The target is RNA polymerase, possibly just one domain of it, with this sequence: MDEVLRRRLRAELLEVGFLNQCCLDLMEAMNSEFSLTEDQRECIEQLGRFLREGIGKLTALSERVADGDIVVLC

The starting design was a 79-residue minibinder: SLFRVKRDKPSPKAEKKKAELRKLAARLEKMLASAKKDGNKKEQKALRVALRAVKANPDHADIIESVDEDNLVIEKLPV

Co-folded model of the target and the binder:
């Protein structure tokens, strides 16, 4: 089992999660600071749902990597 | 992305998410064009971050959508 490889995979998952969270924060700010059309608001809300769902899945995957539940090959 | 899911066939869940993300990116491009026309620099900046995130997610969609798979194998890509 390659501990270095697991740490690198986990780092990538956390980085993607961080970027998704930063984007989510900006979308919430956009929704509160600008007048959006109904269509634009629906788009931003759909994006928000994708980002929240993705963050949750990335967190769960990161835990599975840490627990050794995932085979990681070089 | 330095990693990919090793599998024999494409994941239907991941492919569906990739298609949804492509549609969302197209809608965000239209919003960005409108923000440029209006001269709203703050909105433009936020939308560029959103587009970057949405375009990067298809690259990771196979990994993300594998969250519940048993016997998951992930491999490092050659660089």
């Amino acid at each position: 089992m390659d501990e270095v490889l697991r740490r690198r995979l986990r780092a990538e998952l956390l980085e993607v999660g961080f970027l998704n969270q930063c984007c989510l924060d900006l979308m919430e700010a956009m929704n509160s600071e600008f007048s959006l059309t109904e269509d634009q608001r629906e788009c931003i809300e759909q994006l928000g749902r994708f980002l929240r769902e993705g963050i949750g899945k990335l967190t769960a995957l990161s835990e599975r990597v840490a627990d050794g539940d995932i085979v990681v090959l070089c | 992305s330095l990693f990919r899911v090793k599998r024999d066939k494409p994941s239907p869940k991941a492919e569906k998410k990739k298609a949804e993300l492509r549609k969302l990116a197209a809608r965000l491009e239209k919003m960005l064009a409108s923000a440029k026309k209006d001269g709203n620099k703050k909105e433009q900046k936020a939308l560029r971050v959103a587009l970057r995130a949405v375009k990067a997610n298809p690259d990771h969609a196979d990994i993300i959508e594998s969250v519940d798979e048993d016997n998951l194998v992930i491999e490092k890509l050659p660089v």

Every structure and every effect on binding described here was computed, and none was measured.

## Mutant 1: L21I+A50S+I63V

L21I+A50S+I63V ranked lower than the starting design, which remained the template. In the binder's second helix, Ala50 had rested against target Met27, whereas serine only grazed Cys23, Met27 and Leu47. Binder position 21 kept its contact with target Phe50, and position 63 stayed marginal. A hydroxyl in a nonpolar patch is a plausible cost, though the three changes were not tested separately.

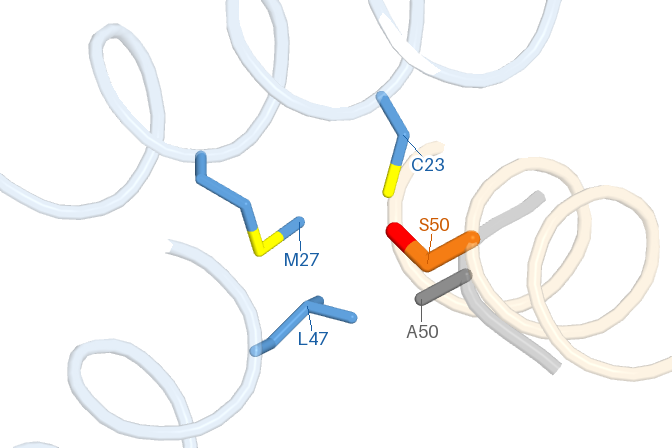
A50S beside target Cys23, Met27 and Leu47, with the old side chain gray, the new one orange and target residues blue. In every panel, a dashed line is a polar contact in that particular model; the text goes by what most predictions agree on, which may be fewer bonds.

## Mutant 2: K42I+I63R+D68R

Predicted affinity was far lower for K42I+I63R+D68R. In the template, binder Lys42 lay against target Phe34, and binder Ile63 and Asp68 made only glancing contacts. The mutant could not be placed reliably on the target, so there were no new contacts to interpret. One guess is that a charged Arg63 was poorly suited to the neighbourhood of target Leu13 and Leu61.

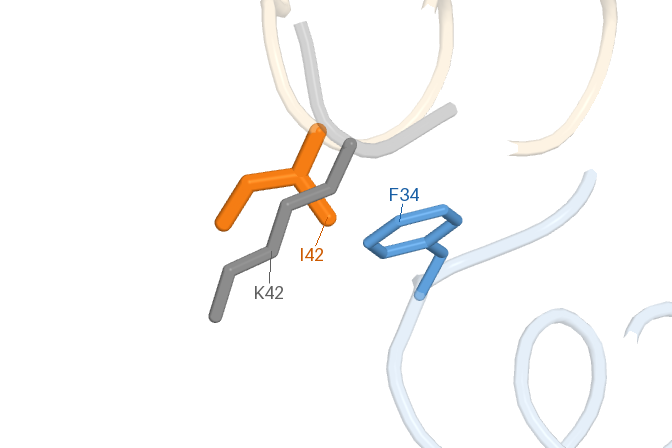
K42I, shown with target Phe34.

## Mutant 3: S1Y+F3Y+S34Q

With S1Y+F3Y+S34Q, the modelled interaction got much weaker. Binder Ser1 had hydrogen-bonded to target Glu12, and binder Phe3, in the first strand, had covered target Arg8 and Leu9. None of the new residues held a consistent contact, and binder Leu2 and Lys76 let go of target Glu12 and Leu5, respectively. Since position 34 had hardly been involved, the loosened N-terminus is the likelier explanation.

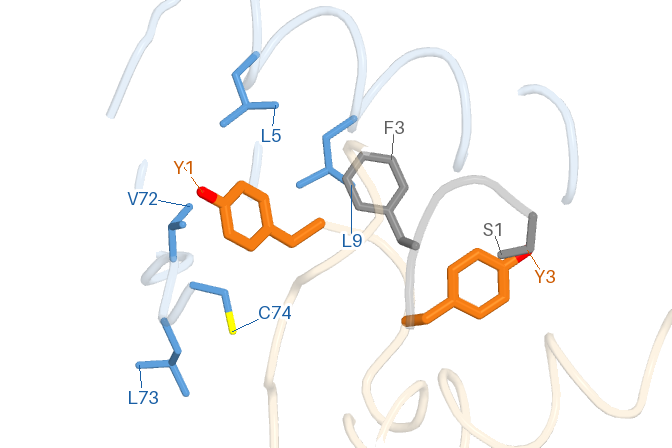
F3Y and S1Y near target Leu5, Leu9, Val72, Leu73 and Cys74, with the old binder overlaid on the new pose.

## Mutant 4: R27L+A46L+S66A

R27L+A46L+S66A was predicted to be strongly deleterious. Arg27, in the binder's first helix, had formed a salt bridge with target Asp39 and hydrogen bonds to its backbone and to Gln46. Leucine could only lean on Gln40 and Cys43. Binder Leu46 reached target Leu26 and Phe34, while Ala66 made no lasting contact.

The effects spread along the first helix: binder Leu28 lost target Cys43, and binder Met31 lost both Cys43 and Ile44. That wider loss of packing may have mattered more than any single bond.

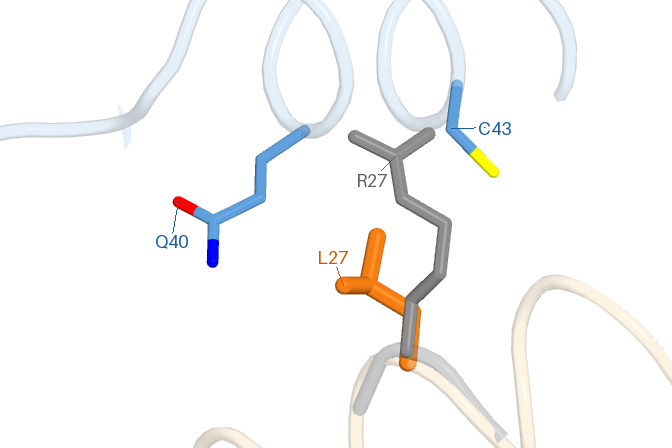
R27L with target Gln40 and Cys43, the old binder superimposed on the new pose.

## Mutant 5: L24Q+A50I+V73F

L24Q+A50I+V73F ranked about level with the template and was not kept. Binder Ile50 added target Cys23 and Leu26 to the Met27 contact that alanine had made. Meanwhile binder Gln24 held target Leu47 but lost Phe50, and Phe73, in the binder's second strand, held target Val71 but lost Leu73. Gains and losses may have cancelled, or each may have been small.

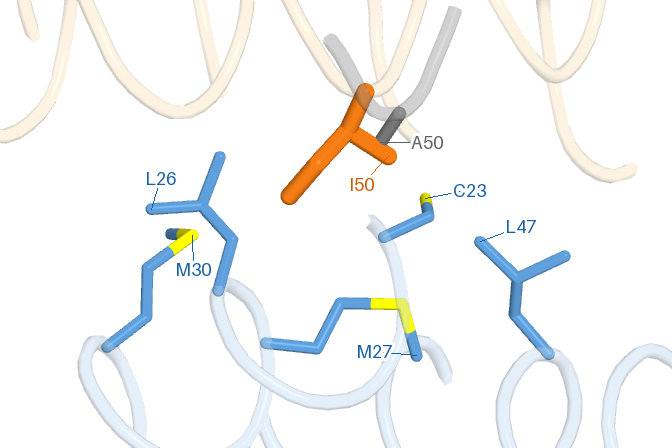
A50I among target Cys23, Leu26, Met27, Met30 and Leu47.

## Mutant 6: L24I

On its own, L24I was predicted to be neutral. This first-helix position kept its contact with target Leu47 and exchanged Phe50 for Gln46. Isoleucine has the same size and much the same hydrophobicity as leucine, so its different branching apparently moved the packing without improving it.

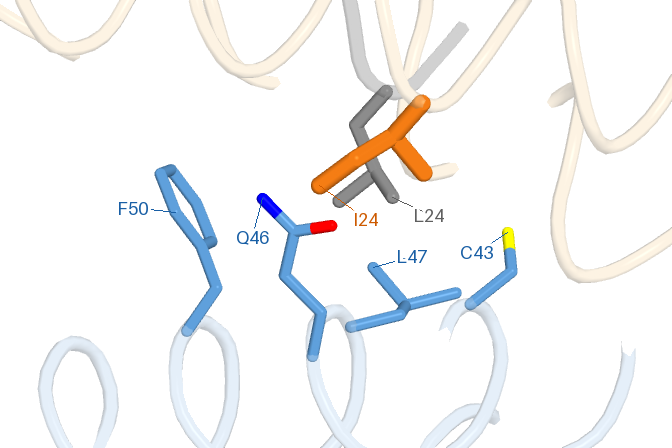
L24I beside target Cys43, Gln46, Leu47 and Phe50.

## Mutant 7: L2K

L2K left predicted affinity about the same. Binder Leu2 had made a backbone hydrogen bond to target Glu12. With lysine that bond disappeared, and a positive charge came close to target Arg8. Both sound unfavorable, but a terminal loop can often move and keep a charge solvated, which may explain the tolerance.

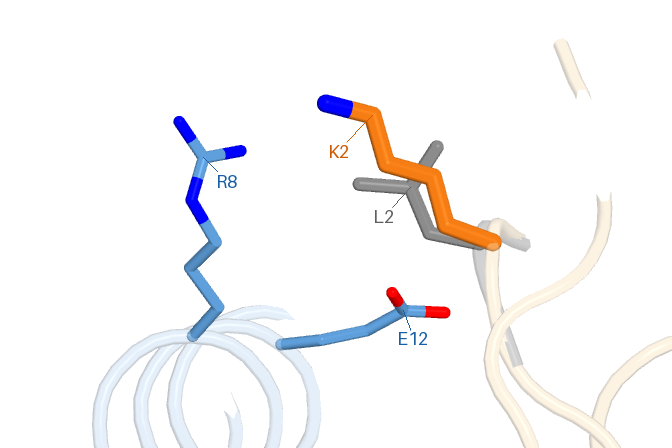
L2K near target Arg8 and Glu12.

## Mutant 8: A46Y

The A46Y mutant was expected to be a stronger binder, and it became the template. Ala46, in the binder's second helix, had scarcely reached target Met27 and Met30. Tyrosine spread across target Leu26, Ala29, Met30, Glu33 and Phe34 and hydrogen-bonded to Glu33. Binder Asn40 also picked up target Phe34, and binder Asn57 engaged target Asn20 and Phe50.

As this was a single change, the gain can be assigned to it. The patch is largely hydrophobic with an acidic edge, so tyrosine probably suited it in two ways: the ring covered surface that a methyl group could not, and the hydroxyl offered the glutamate a partner.

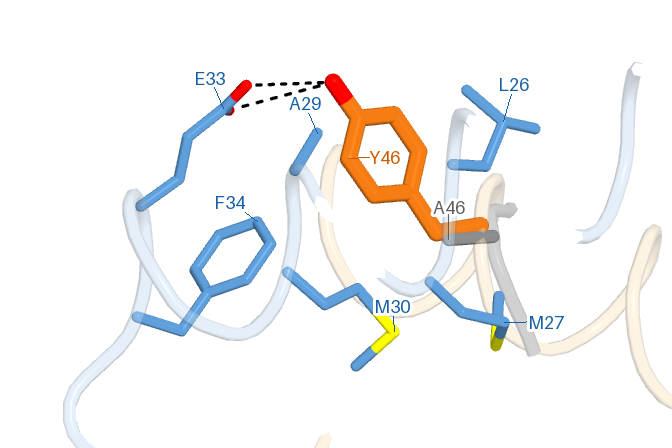
A46Y with target Leu26, Met27, Ala29, Met30, Glu33 and Phe34.

## Mutant 9: K6Y+L47W+L72F

Against the new template, K6Y+L47W+L72F ranked lower. Binder Phe72 still touched target Ile70 but lacked leucine's backbone hydrogen bond to target Val71, part of the pairing between the two chains' strands. Binder Trp47 extended from target Met30 to Gln40 and Ile44, while binder Met31 lost Ile44. Binder Tyr6 found no stable partner. Frayed strand pairing and crowding by the tryptophan are both reasonable suspects.

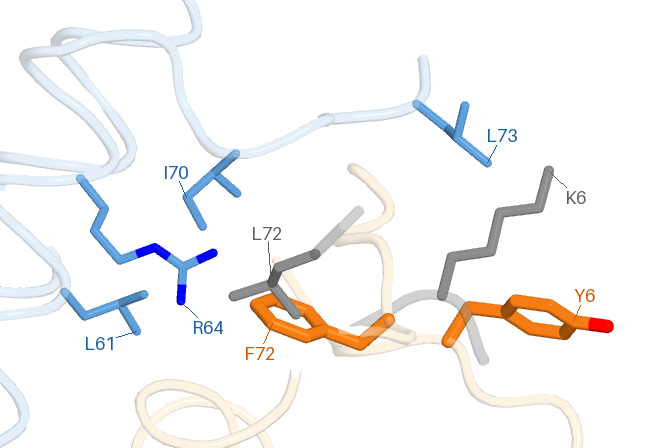
L72F and K6Y with target Leu61, Arg64, Ile70 and Leu73.

## Mutant 10: L2N+K23S+A53V

The modelled interaction got stronger with L2N+K23S+A53V, and all three changes joined A46Y in the template. The contacts do not readily explain why. Binder Asn2 gave up the backbone bond to target Glu12, binder position 23 stayed off the interface, and binder Val53 lay against target Cys23 just as alanine had. Valine may have filled that space under the second helix more snugly, but no mutant isolated it.

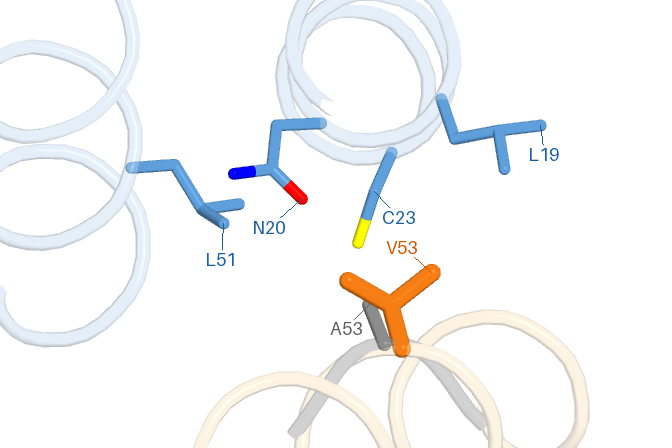
A53V among target Leu19, Asn20, Cys23 and Leu51.

## Mutant 11: M31Q

M31Q was predicted to be deleterious. In the binder's first helix, Met31 had nestled against target Gln40, Cys43 and Ile44. Glutamine kept the first two and added hydrogen bonds to target Asp39, but lost Ile44. Binder Glu20 and Arg27 also dropped hydrogen bonds to the target. An amide must shed water to enter an interface, so the new bonds probably failed to repay the lost hydrophobic contact.

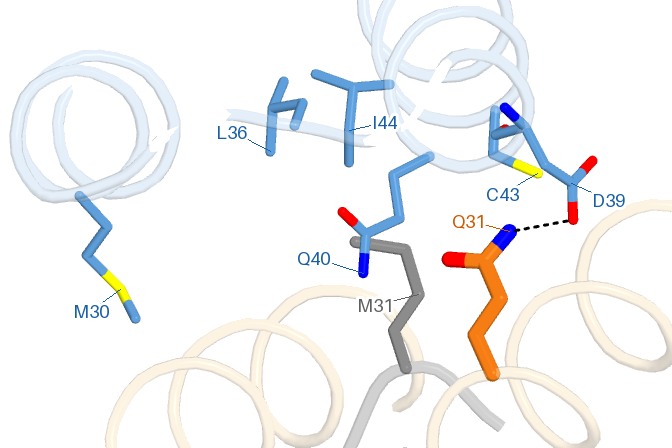
M31Q with target Asp39, Gln40, Cys43 and Ile44.

## Mutant 12: E43A

E43A made no real difference to the ranking. Alanine at this second-helix position touched target Met30 and Phe34, as glutamate had. This suggests that the contact came from the part of the residue nearest the backbone, with the carboxylate adding little against these nonpolar partners.

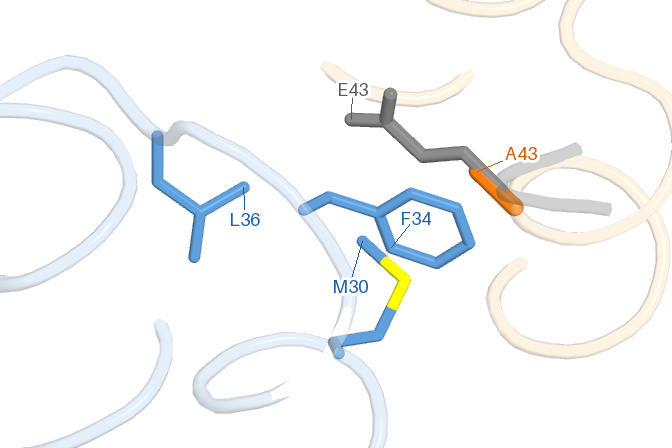
E43A beside target Met30, Phe34 and Leu36.

## Mutant 13: R27M+Y46L+H60V

R27M+Y46L+H60V was expected to be a weaker binder than the template. Binder Leu46 retained target Leu26, Met30 and Phe34 but lost Ala29 and Glu33, including the hydrogen bond. Binder Met27 kept target Cys43 without arginine's polar bonds, and binder Val60 touched target Val16 as histidine had. Given the earlier result for A46Y, removing the tyrosine is the leading explanation, although the other changes could have contributed.

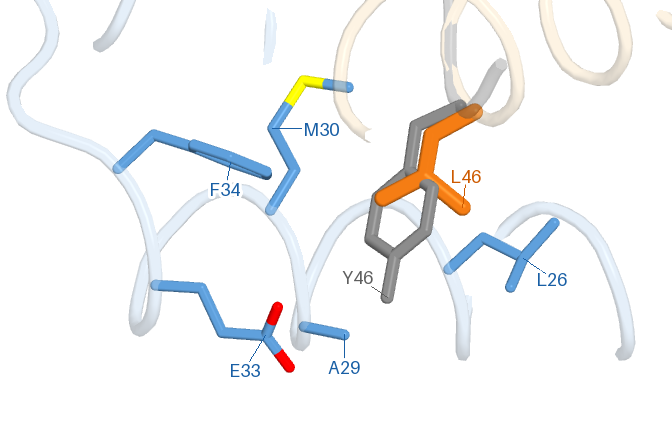
Y46L with target Leu26, Ala29, Met30, Glu33 and Phe34.

## Mutant 14: L24I

Tried again on the updated template, L24I left the modelled interaction essentially unchanged. Here leucine and isoleucine both contacted target Gln46 and Leu47. The same outcome in two backgrounds suggests that this site was indifferent to where the side chain branched.

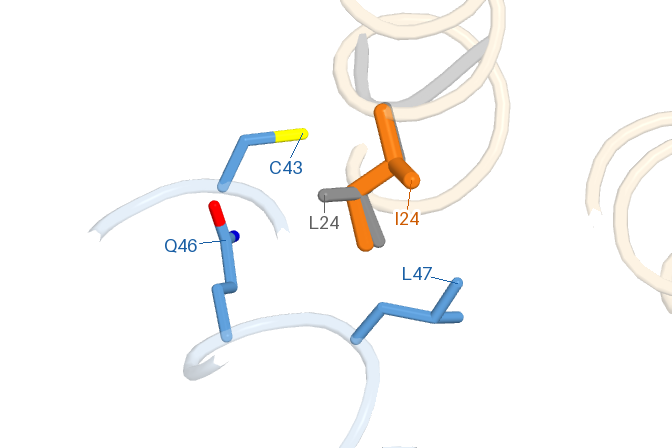
L24I next to target Cys43, Gln46 and Leu47.

## Mutant 15: S34E

Predicted affinity held steady with S34E. Ser34, in the binder's first helix, had only brushed target Gln40, and the longer glutamate formed a hydrogen bond to it. Such a bond at the rim of an interface competes with water, which may be why it brought no clear benefit.

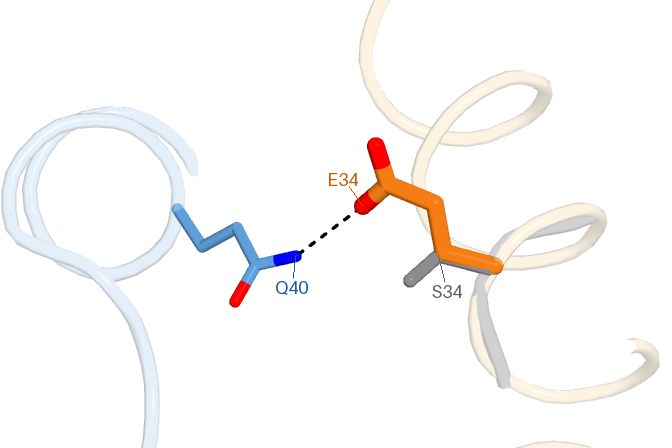
S34E alongside target Gln40.

## Mutant 16: A56I

A56I ranked much the same as the template. Neither alanine nor isoleucine at this second-helix position made sustained contact with the target, although some contacts shifted elsewhere. The extra hydrophobic bulk presumably had no target surface to cover.

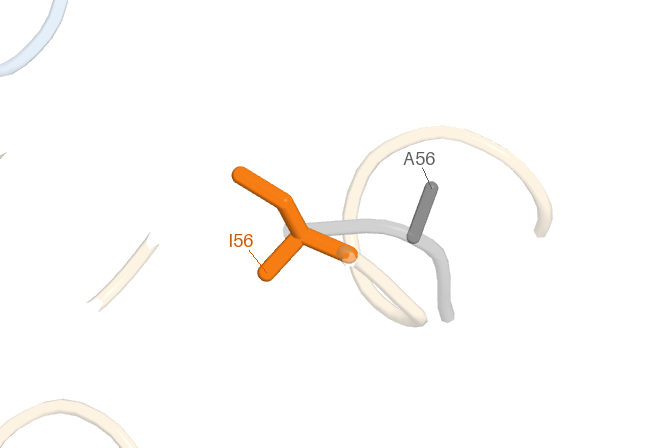
A56I, with no target residue near enough to be drawn.

## Mutant 17: R27G+E43A+V67A

Together, R27G+E43A+V67A were predicted to be neutral, and the template stayed as it was. Glycine removed the hydrogen bonds from binder Arg27 to target Asp39 and Gln46, along with its salt bridge, which in this template was to Glu42. Binder Ala67 lost target Leu61 but kept Lys57 and the backbone bond to Arg64, and binder Ala43 preserved its packing.

Binder Leu24 and Leu28 gained contacts with target Phe50 and Leu47, respectively, and may have compensated. Either way, losing the arginine's bonds seems insufficient to explain the lower ranks of mutants 4 and 13.

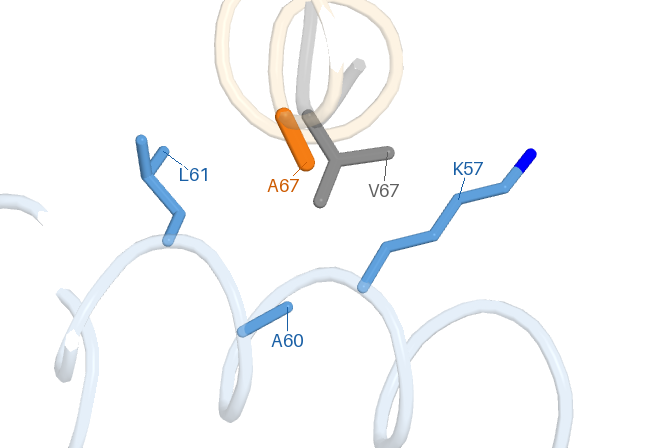
V67A near target Lys57, Ala60 and Leu61.

## Mutant 18: F3K+M31F+K42L

F3K+M31F+K42L ranked far lower. Binder Phe3 had lain across target Arg8, Leu9 and Glu12. Lysine held none of them, and binder Ser1 also came away from Glu12. Binder Leu42 kept target Phe34 but lost lysine's salt bridge to Glu33, while binder Phe31 kept target Gln40 and Ile44 and traded Cys43 for Met30 and Leu36. The detached N-terminus echoed mutant 3 and points to position 3, but the bulkier ring or the missing salt bridge could share the blame.

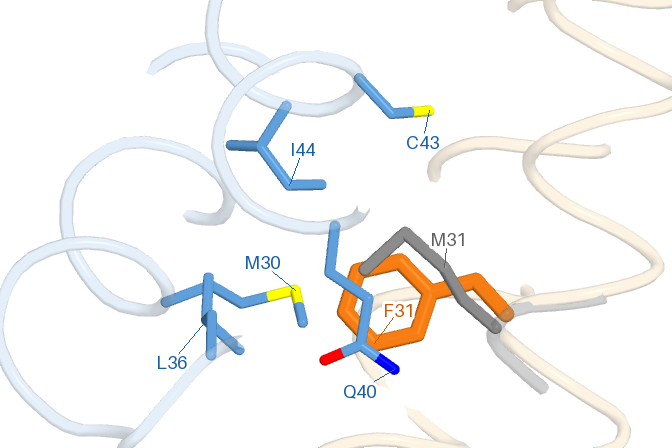
M31F among target Met30, Leu36, Gln40, Cys43 and Ile44.

## Mutant 19: M31H

The M31H mutant was expected to bind about as well as the template and was not adopted. Histidine lost methionine's contact with target Cys43 but retained Gln40 and Ile44. Glutamine had instead kept Cys43 and lost Ile44, so the two single changes suggest that Ile44 was the more valuable partner. Phenylalanine also reached it, but any benefit was evidently outweighed in that triple mutant.

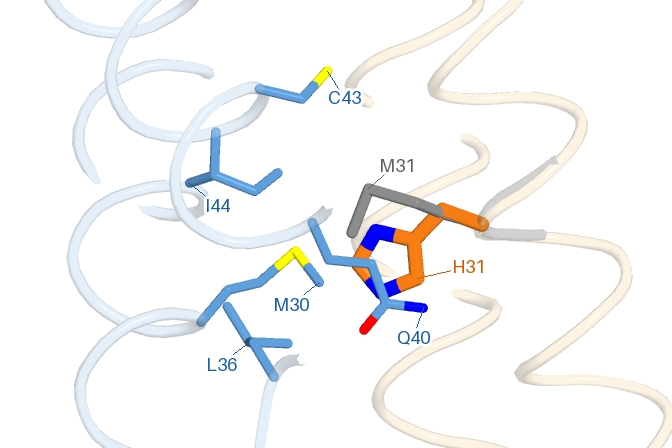
M31H with target Met30, Leu36, Gln40, Cys43 and Ile44.

## The final design

The best design was mutant 10, which carried L2N+K23S+A46Y+A53V and had higher predicted affinity than the start. Its sequence was: SNFRVKRDKPSPKAEKKKAELRSLAARLEKMLASAKKDGNKKEQKYLRVALRVVKANPDHADIIESVDEDNLVIEKLPV

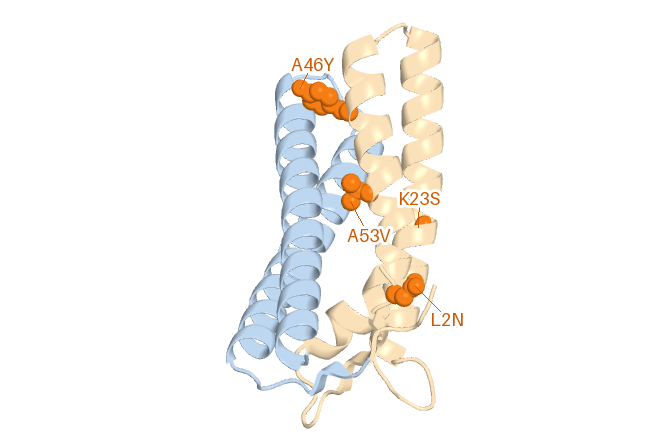
The whole final complex, with the target pale blue, the binder pale orange and side chains that differ from the start as orange spheres.

The predictions favor a binder that covers this target's hydrophobic helical surface with two helices. The clearest preference was for tyrosine at binder position 46, with its ring over target Leu26, Met30 and Phe34 and a hydrogen bond to Glu33. Further along, nonpolar residues at binder positions 50 and 53 suited target Met27 and Cys23, though that evidence came from combined changes. In the first helix, position 24 accepted leucine or isoleucine against target Leu47, and position 31 did best with methionine or histidine reaching target Ile44.

Both ends of the binder also carried the modelled interface. Binder Phe3 covered target Arg8 and Leu9, and binder Leu72, Ile74 and Lys76 paired through their backbones with target Val71 and Leu73. Salt bridges from binder Lys17 and Glu65 to target Glu53 and Lys57 were present but never tested.

The predictions argue against glutamine at binder position 31 and, less directly, against replacing Phe3 or Tyr46, disturbing the strand pairing, or placing serine at 50 or arginine at 63. An extra hydrogen bond at the rim and bulk that missed the target gained nothing. What they favor is preserving the existing packing and extending it with a side chain that matches both the nonpolar surface and its polar edge.